A nanobody against a chagasin-domain protein from Chloroflexales

The surface covered by the binder ran along a β-strand of the target and the proline-rich loop leading into it, and extended to a neighbouring strand and a segment near the N-terminus. The target was a proteinase inhibitor I42 chagasin domain-containing protein from Chloroflexales, and the binder was a 126-residue nanobody (VHH). All structures were computer-generated, and the effects on binding were predicted from them, not measured.

Target sequence: MVVTLPPASPEVTLAVGQVIRLIPPQDAAGWNISYSDDILTMLTAADQVDHPGDTGWQLRAIRPGQTDAMVTSRPEPCPTSQPCSPPVMQFTLSVIVRT

Starting nanobody: QVQLVESGGGLVQAGDSLRLSCAASGRTSRIIIVAWFRQAPGKEREFVAAINWFNGSTYYADSVRGRFTISKDNAKNTVNLRMNSLKSEDTAIYYCAAAWAFYSDRYYREEFYQYWGQGTQVTVSS

This is the structural model for those sequences.
Amino acid sequence: MVVTLPPASPEVTLAVGQVIRLIPPQDAAGWNISYSDDILTMLTAADQVDHPGDTGWQLRAIRPGQTDAMVTSRPEPCPTSQPCSPPVMQFTLSVIVRT
Amino acid sequence: QVQLVESGGGLVQAGDSLRLSCAASGRTSRIIIVAWFRQAPGKEREFVAAINWFNGSTYYADSVRGRFTISKDNAKNTVNLRMNSLKSEDTAIYYCAAAWAFYSDRYYREEFYQYWGQGTQVTVSS
């Protein structure tokens, strides 16, 4: 299953063993993602989680239940000589895993 | 999936205070931001105030800054709008709105909100 962020629906349903790809917007310096690791496991390599690119995060459903995936953009560092206020983006997706 | 119900509207005198509440029910863990919008007769609906559900950051339209205070009560899943020093131009239907996407530079635009309440009337007589 592929979901581009922001999601069109606030909720998705997976079966155990199913993989979801979450694709963030491509206009941020980096990303943070959180979810319950009792419900989902990260397949994306650890050194690419901050910058998943067009591939996005790949997560496998490992146990029935529900978790909220929260995704937050990290602003680019401002130049010391030029203060800036880069926009922050935040998205949520409710992931339901059924048997 | 998420229901929003406004309360606390009514008729007040100029200079009075009034407190609006927005009760959220259903699957509220999806909410990132809650905002109040208002629509006066014959006018476009306009942004009033917003609160980020996750980090508590608050945002105000210039017309209400310093008079209105937005806050949330996590225990009750409510967002409150305390309106002080009310003026006749504050007369409007006040709507609670919520979204699962937040943009720090676009939170005031109504098209970014997916859940809407029915509205509560506030009337300020002079």

Numbering is sequential along each chain and follows no antibody scheme. In the starting model, the binder's CDR3 lay alongside the target strand, with W100, F102 and S104 hydrogen-bonded, backbone to backbone, to target T92, Q90 and V88 respectively. CDR1 reached target P10, E11, Q66, D68, Q90 and T92, while CDR2 met target M70 and Q90. Each mutant carried one substitution in the binder and was compared with the baseline, meaning the best design up to that point.

F102→H was a predicted loss for binding. The phenylalanine had rested against target Q90 while its backbone paired with the same residue. Histidine has a smaller, more polar ring and may have covered the glutamine less well, though the mutant could not be modelled reliably enough to check.

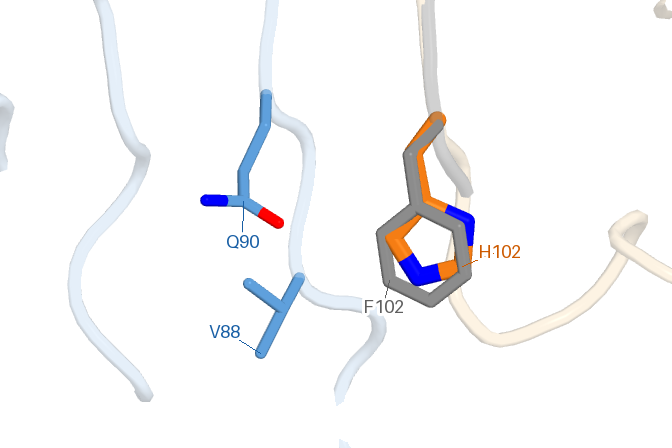
Binder F102→H beside target V88 and Q90, with the old side chain in gray, the new one in orange and target residues in blue. Throughout, dashed lines are the polar contacts of just the one model drawn; the text goes by what most predictions agree on, which may be fewer bonds.

The binder bearing F102→G was predicted to stick to the target far worse than the baseline. Its placement was uncertain, but glycine has no side chain to lay against target Q90. It may also have loosened a stretch of CDR3 that needed to stay extended for backbone pairing.

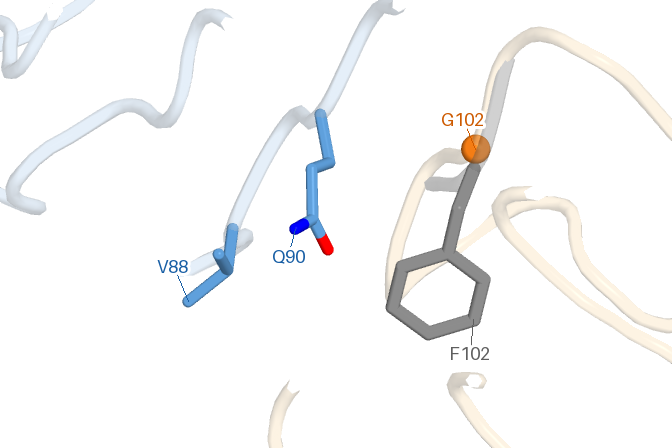
Binder F102→G, shown with target V88 and Q90.

With S104→G, the binder's computed hold on the target became far looser. The serine had both leaned on target V88 and hydrogen-bonded to its backbone. No dependable structure emerged for the mutant, so lost side-chain contact and added flexibility were only possible causes.

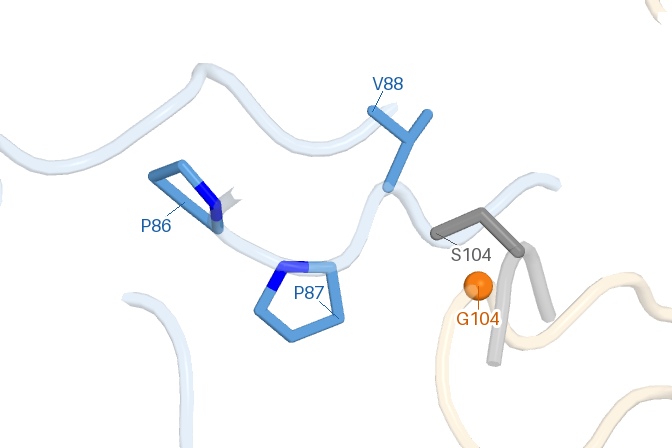
Binder S104→G near target P86, P87 and V88.

The W100→F mutant's affinity was estimated to be lower than the baseline's. Tryptophan had lain against target P7 and P10 and made a hydrogen bond to the P7 backbone. Phenylalanine is smaller and has no ring NH to donate, which could explain the loss, although its own contacts remained unresolved.

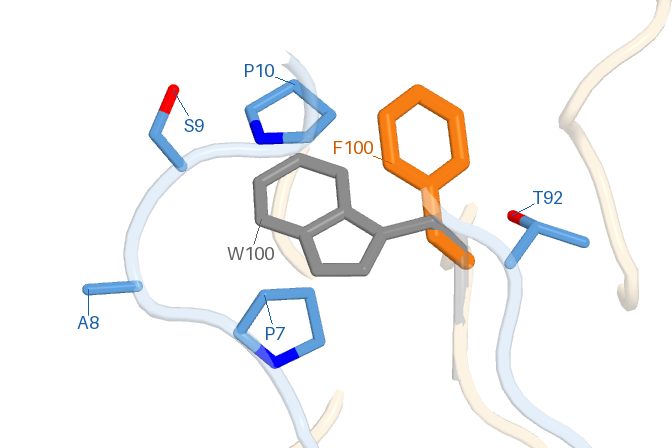
Binder W100→F with target P7, A8, S9, P10 and T92.

In the model, F102→W appeared to leave the binder worse at binding the target. There was no trustworthy picture of the new complex. The larger ring may have fitted poorly beside target Q90; taken with histidine and glycine, it suggested that phenylalanine was close to the preferred size and shape.

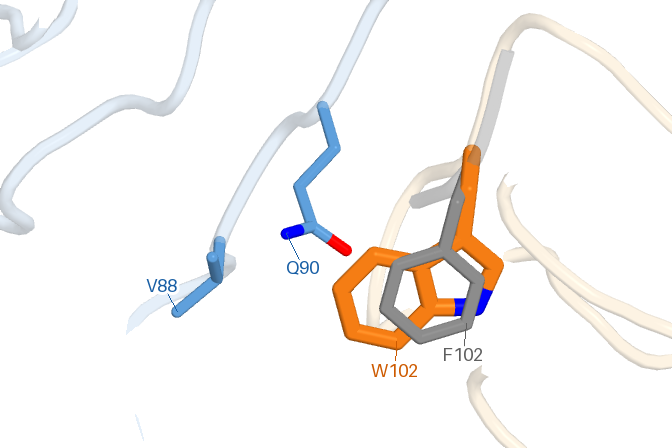
Binder F102→W next to target V88 and Q90.

The Y103→K mutant was predicted to engage the target much less strongly than the baseline did. This CDR3 tyrosine had sat against target M89 and F91, a hydrophobic patch well suited to an aromatic ring. Lysine could not be placed with confidence, but a flexible, charged chain was presumably a poor substitute.

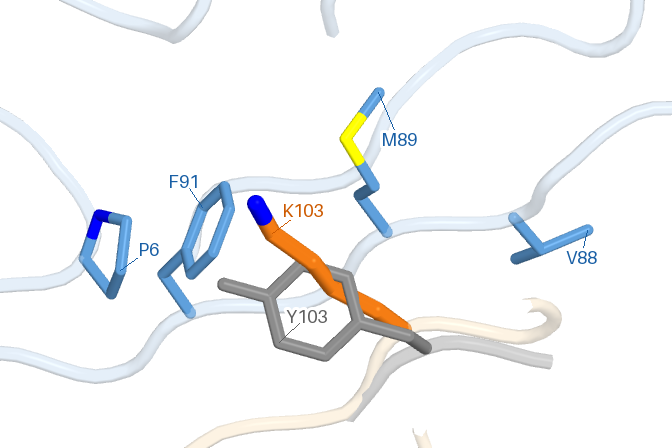
Binder Y103→K with target P6, V88, M89 and F91.

Y103→D read as a large loss for predicted binding. Aspartate is short and costly to remove from water, so it probably could not cover target M89 and F91 as the ring had. The geometry was uncertain, but losses with either charge argued against a simple electrostatic mismatch.

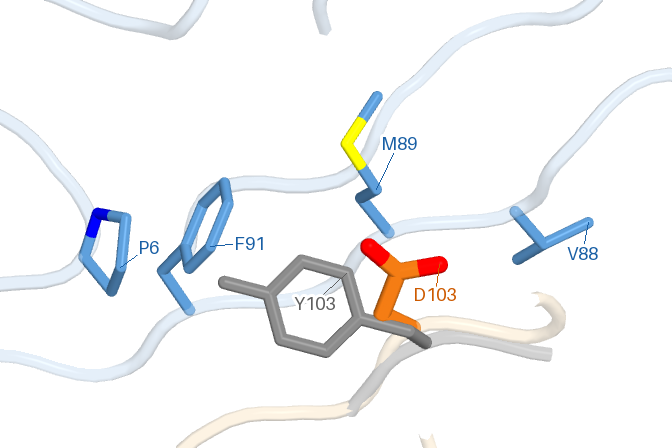
Binder Y103→D near target P6, V88, M89 and F91.

The binder carrying Y103→N was expected to stick far less well than the baseline. Again the modelling gave no reliable arrangement. Since asparagine is neutral, the likeliest common cause at this position was the removal of the ring from target M89 and F91.

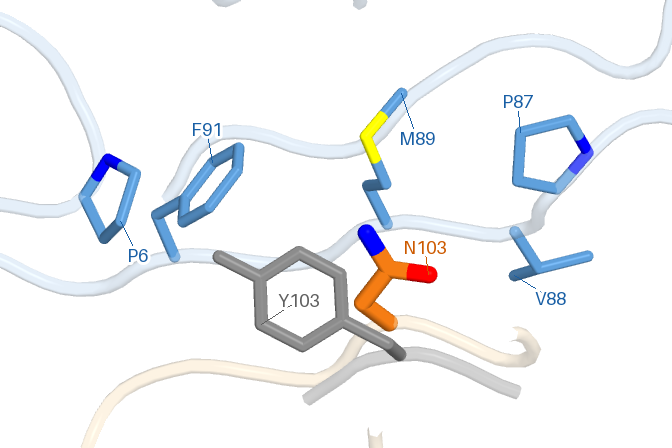
Binder Y103→N alongside target P6, P87, V88, M89 and F91.

The substitution N52→Y loosened the binder's predicted hold. This CDR2 asparagine had hydrogen-bonded to target Q90, which binder I32 and F102 also touched. Tyrosine may have been too long to keep that bond in such close quarters, though its position was not established.

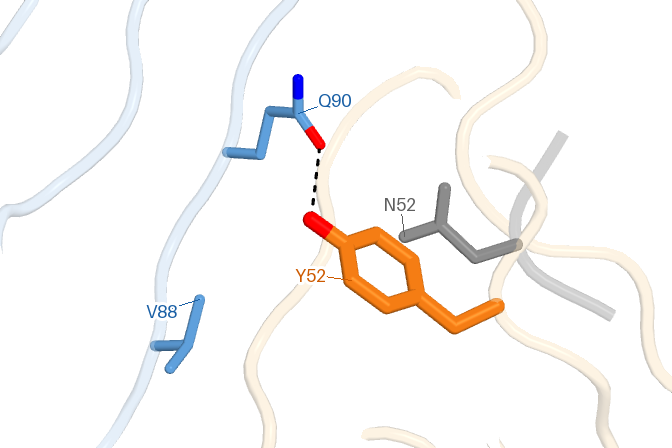
Binder N52→Y with target V88 and Q90.

For I32→H, the estimated affinity was far below that of the baseline. The CDR1 isoleucine had fitted against target Q90 and T92, polar residues that also offer aliphatic surface. A flat, polar ring may have matched them poorly, but no credible model of the complex was available to confirm it.

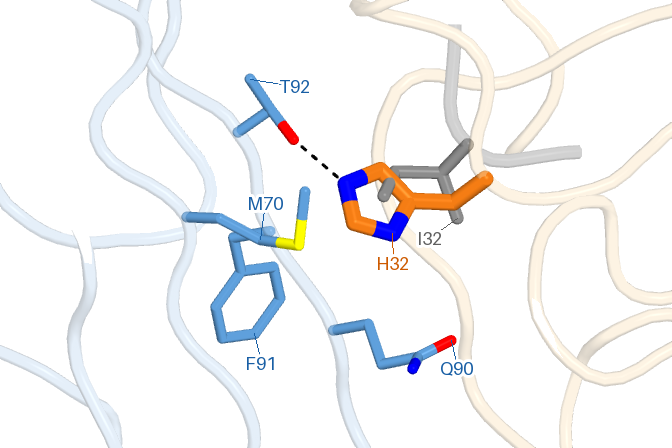
Binder I32→H near target M70, Q90, F91 and T92.

In the model, R30→F appeared to make the binder far better at binding the target, and this mutant became the baseline. The CDR1 arginine had touched target P10 and formed a salt bridge with target E11. Phenylalanine gave up the bridge, kept the P10 contact and the backbone hydrogen bond to target T92, and added packing against T92. An exposed salt bridge often yields little because water competes for both charges, so covering the proline and threonine with a rigid, nonpolar ring was plausibly the better trade.

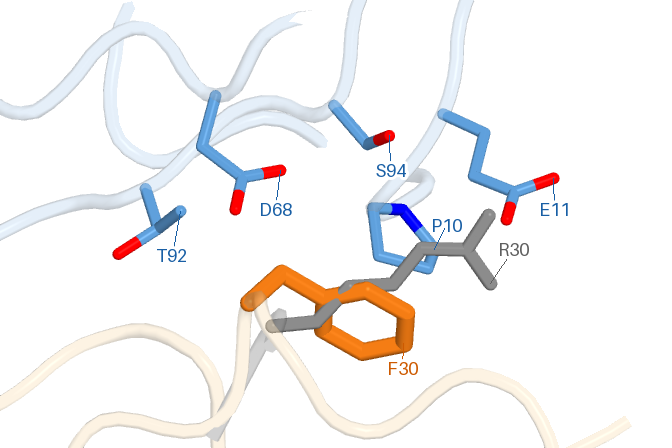
Binder R30→F with target P10, E11, D68, T92 and S94.

The S104→Y mutant was computed to engage the target far less strongly than the new baseline. Tyrosine kept the backbone pairing with target V88 but lost serine's additional hydrogen bond and packing there. It lay against target P87 instead, and binder D105 lost its own contact with that proline, suggesting that the bulky ring had displaced its neighbour.

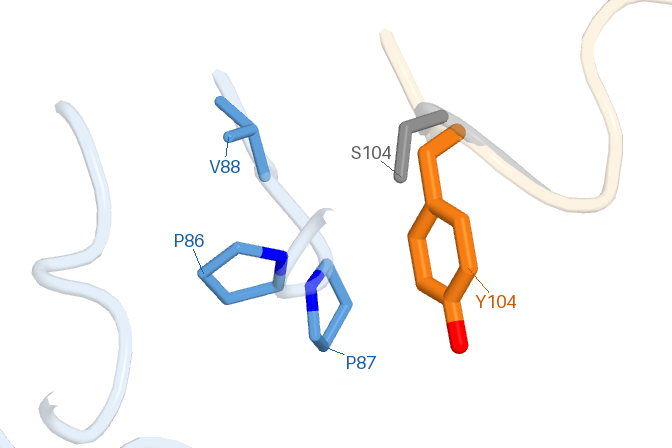
Binder S104→Y beside target P86, P87 and V88.

D105→M amounted to a large predicted loss for binding. Both the original CDR3 aspartate and the methionine rested on target P87, so the contacts did not explain the result.

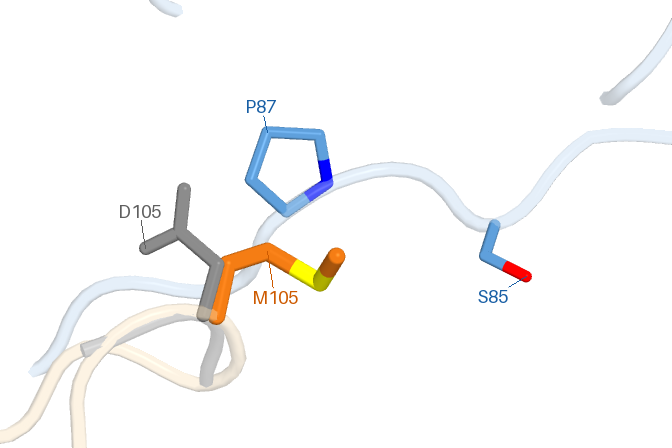
Binder D105→M with target S85 and P87.

The binder bearing S104→G, this time together with F30, was predicted to stick worse than the baseline. Glycine preserved the backbone pairing with target V88, but the additional hydrogen bond and the packing disappeared. Tyrosine had lost the same interactions, which suggested that serine's small hydroxyl side chain was useful in itself.

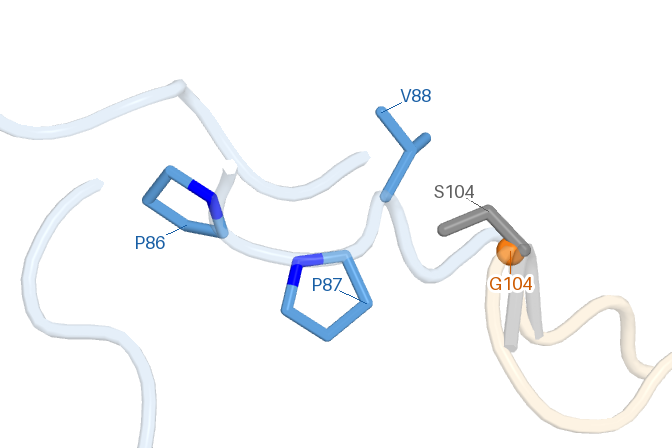
Binder S104→G in the F30 background, near target P86, P87 and V88.

With Y115→L, the computed hold on the target became tighter, and the substitution joined F30 in the baseline. The tyrosine, at the end of CDR3, had only grazed target P10, and leucine made no persistent contact with the target. Direct contacts therefore did not account for the gain, although an effect on how the loop settled was possible.

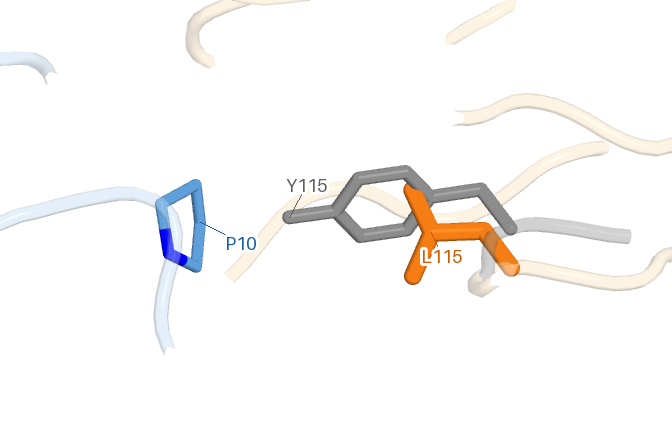
Binder Y115→L, shown with target P10.

The Y103→G mutant's affinity was estimated to be far lower than that of the updated baseline. Packing against target M89 and F91 vanished, leaving only a glancing contact with target V88. Binder Q114 gained a hydrogen bond to the backbone of target P7, evidently too little to compensate. As with lysine, aspartate and asparagine, the loss pointed to a need to cover the hydrophobic patch.

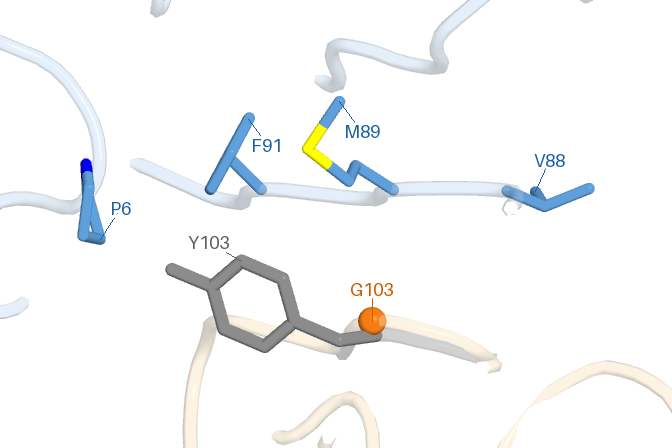
Binder Y103→G with target P6, V88, M89 and F91.

As modelled, F30→I left the nanobody worse at binding than the baseline. By this stage the phenylalanine lay against target P10, T92 and S94, and isoleucine reached the same residues, but binder W100 lost its contact with target S9. A broad ring may have filled this site and supported the nearby tryptophan better than a branched chain; hydrophobicity alone seemed insufficient.

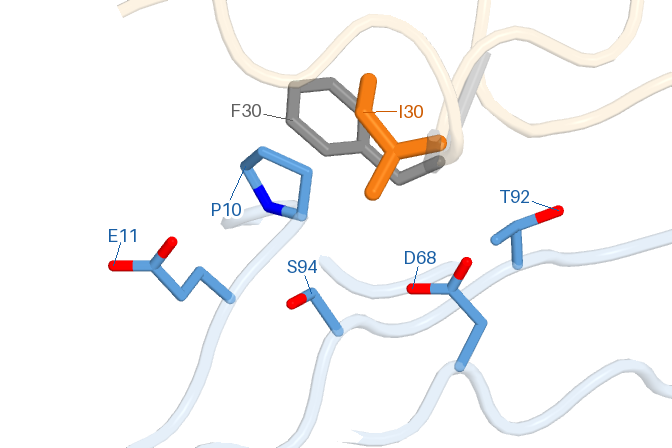
Binder F30→I near target P10, E11, D68, T92 and S94.

The W100→Y mutant was predicted to engage the target much more weakly than the baseline did. Tyrosine retained the contacts with target P7 and P10 and the backbone pairing with target T92. However, it hydrogen-bonded to the backbone of target A8 instead of P7 and no longer touched S9, while binder F30 lost its packing against T92. Together with the phenylalanine result, this suggested that the indole's size and the position of its NH suited this loop better than a single ring.

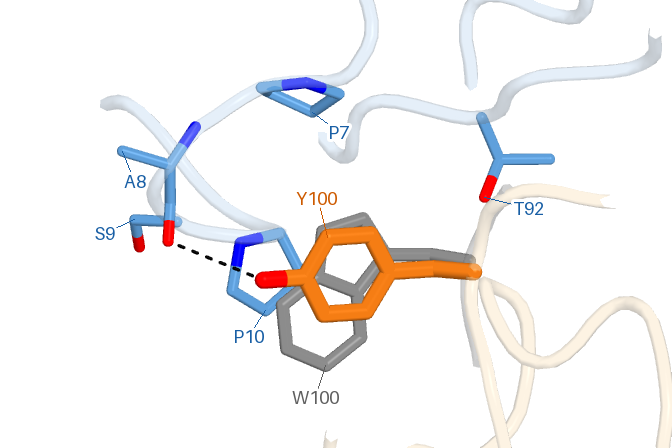
Binder W100→Y with target P7, A8, S9, P10 and T92.

I32→P came out as a large loss for predicted binding. The baseline's isoleucine lay across target Q90, F91 and T92, whereas proline merely brushed Q90 and T92. The salt bridge between binder R27 and target E11 also disappeared, hinting that proline's constrained backbone had shifted CDR1. Like histidine, it apparently could not reproduce isoleucine's fit against the strand.

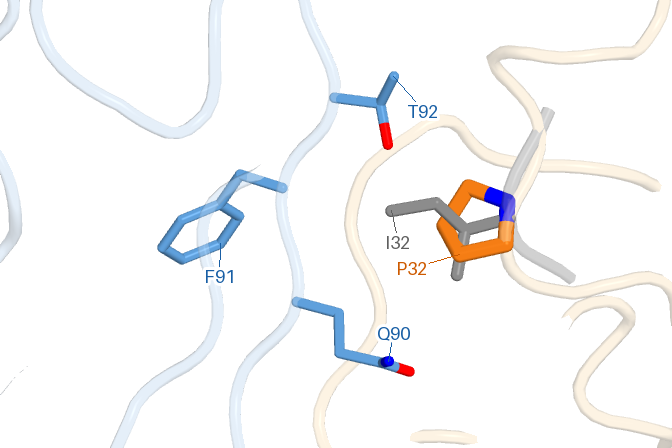
Binder I32→P beside target Q90, F91 and T92.

The best design overall carried R30→F and Y115→L. It was predicted to bind far better than the starting nanobody, and its interface was modelled with confidence.

Final nanobody: QVQLVESGGGLVQAGDSLRLSCAASGRTSFIIIVAWFRQAPGKEREFVAAINWFNGSTYYADSVRGRFTISKDNAKNTVNLRMNSLKSEDTAIYYCAAAWAFYSDRYYREEFYQLWGQGTQVTVSS

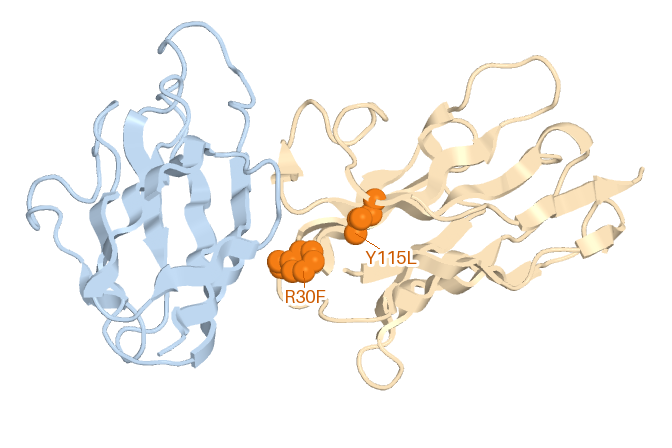
The final complex, with the target in pale blue, the binder in pale orange and the side chains introduced by R30→F and Y115→L as orange spheres.

Overall, the predictions favoured a binder whose CDR3 paired its backbone with target V88, Q90 and T92 and surrounded that pairing with well-fitted side chains. They preferred tryptophan at binder position 100 for the target's P7–P10 loop, phenylalanine at 102 over Q90, and tyrosine at 103 on M89 and F91. A small serine suited position 104, and aspartate did far better than methionine at 105 for reasons that stayed unclear. Leucine was preferred to tyrosine at 115 despite making no lasting contact.

In CDR1, the predictions favoured phenylalanine at 30, covering target P10, T92 and S94 even at the cost of a salt bridge, and isoleucine at 32 against the strand. In CDR2, they favoured a compact asparagine at 52, hydrogen-bonded to target Q90. Binder R27, S29 and F54 met target E11, D68 and M70 respectively, but were never varied. The models argued against glycine at binder positions 102–104, charged or small polar residues at 103, smaller rings at 100, extra bulk at 52, 102 or 104, histidine at 32 or 102, and proline at 32.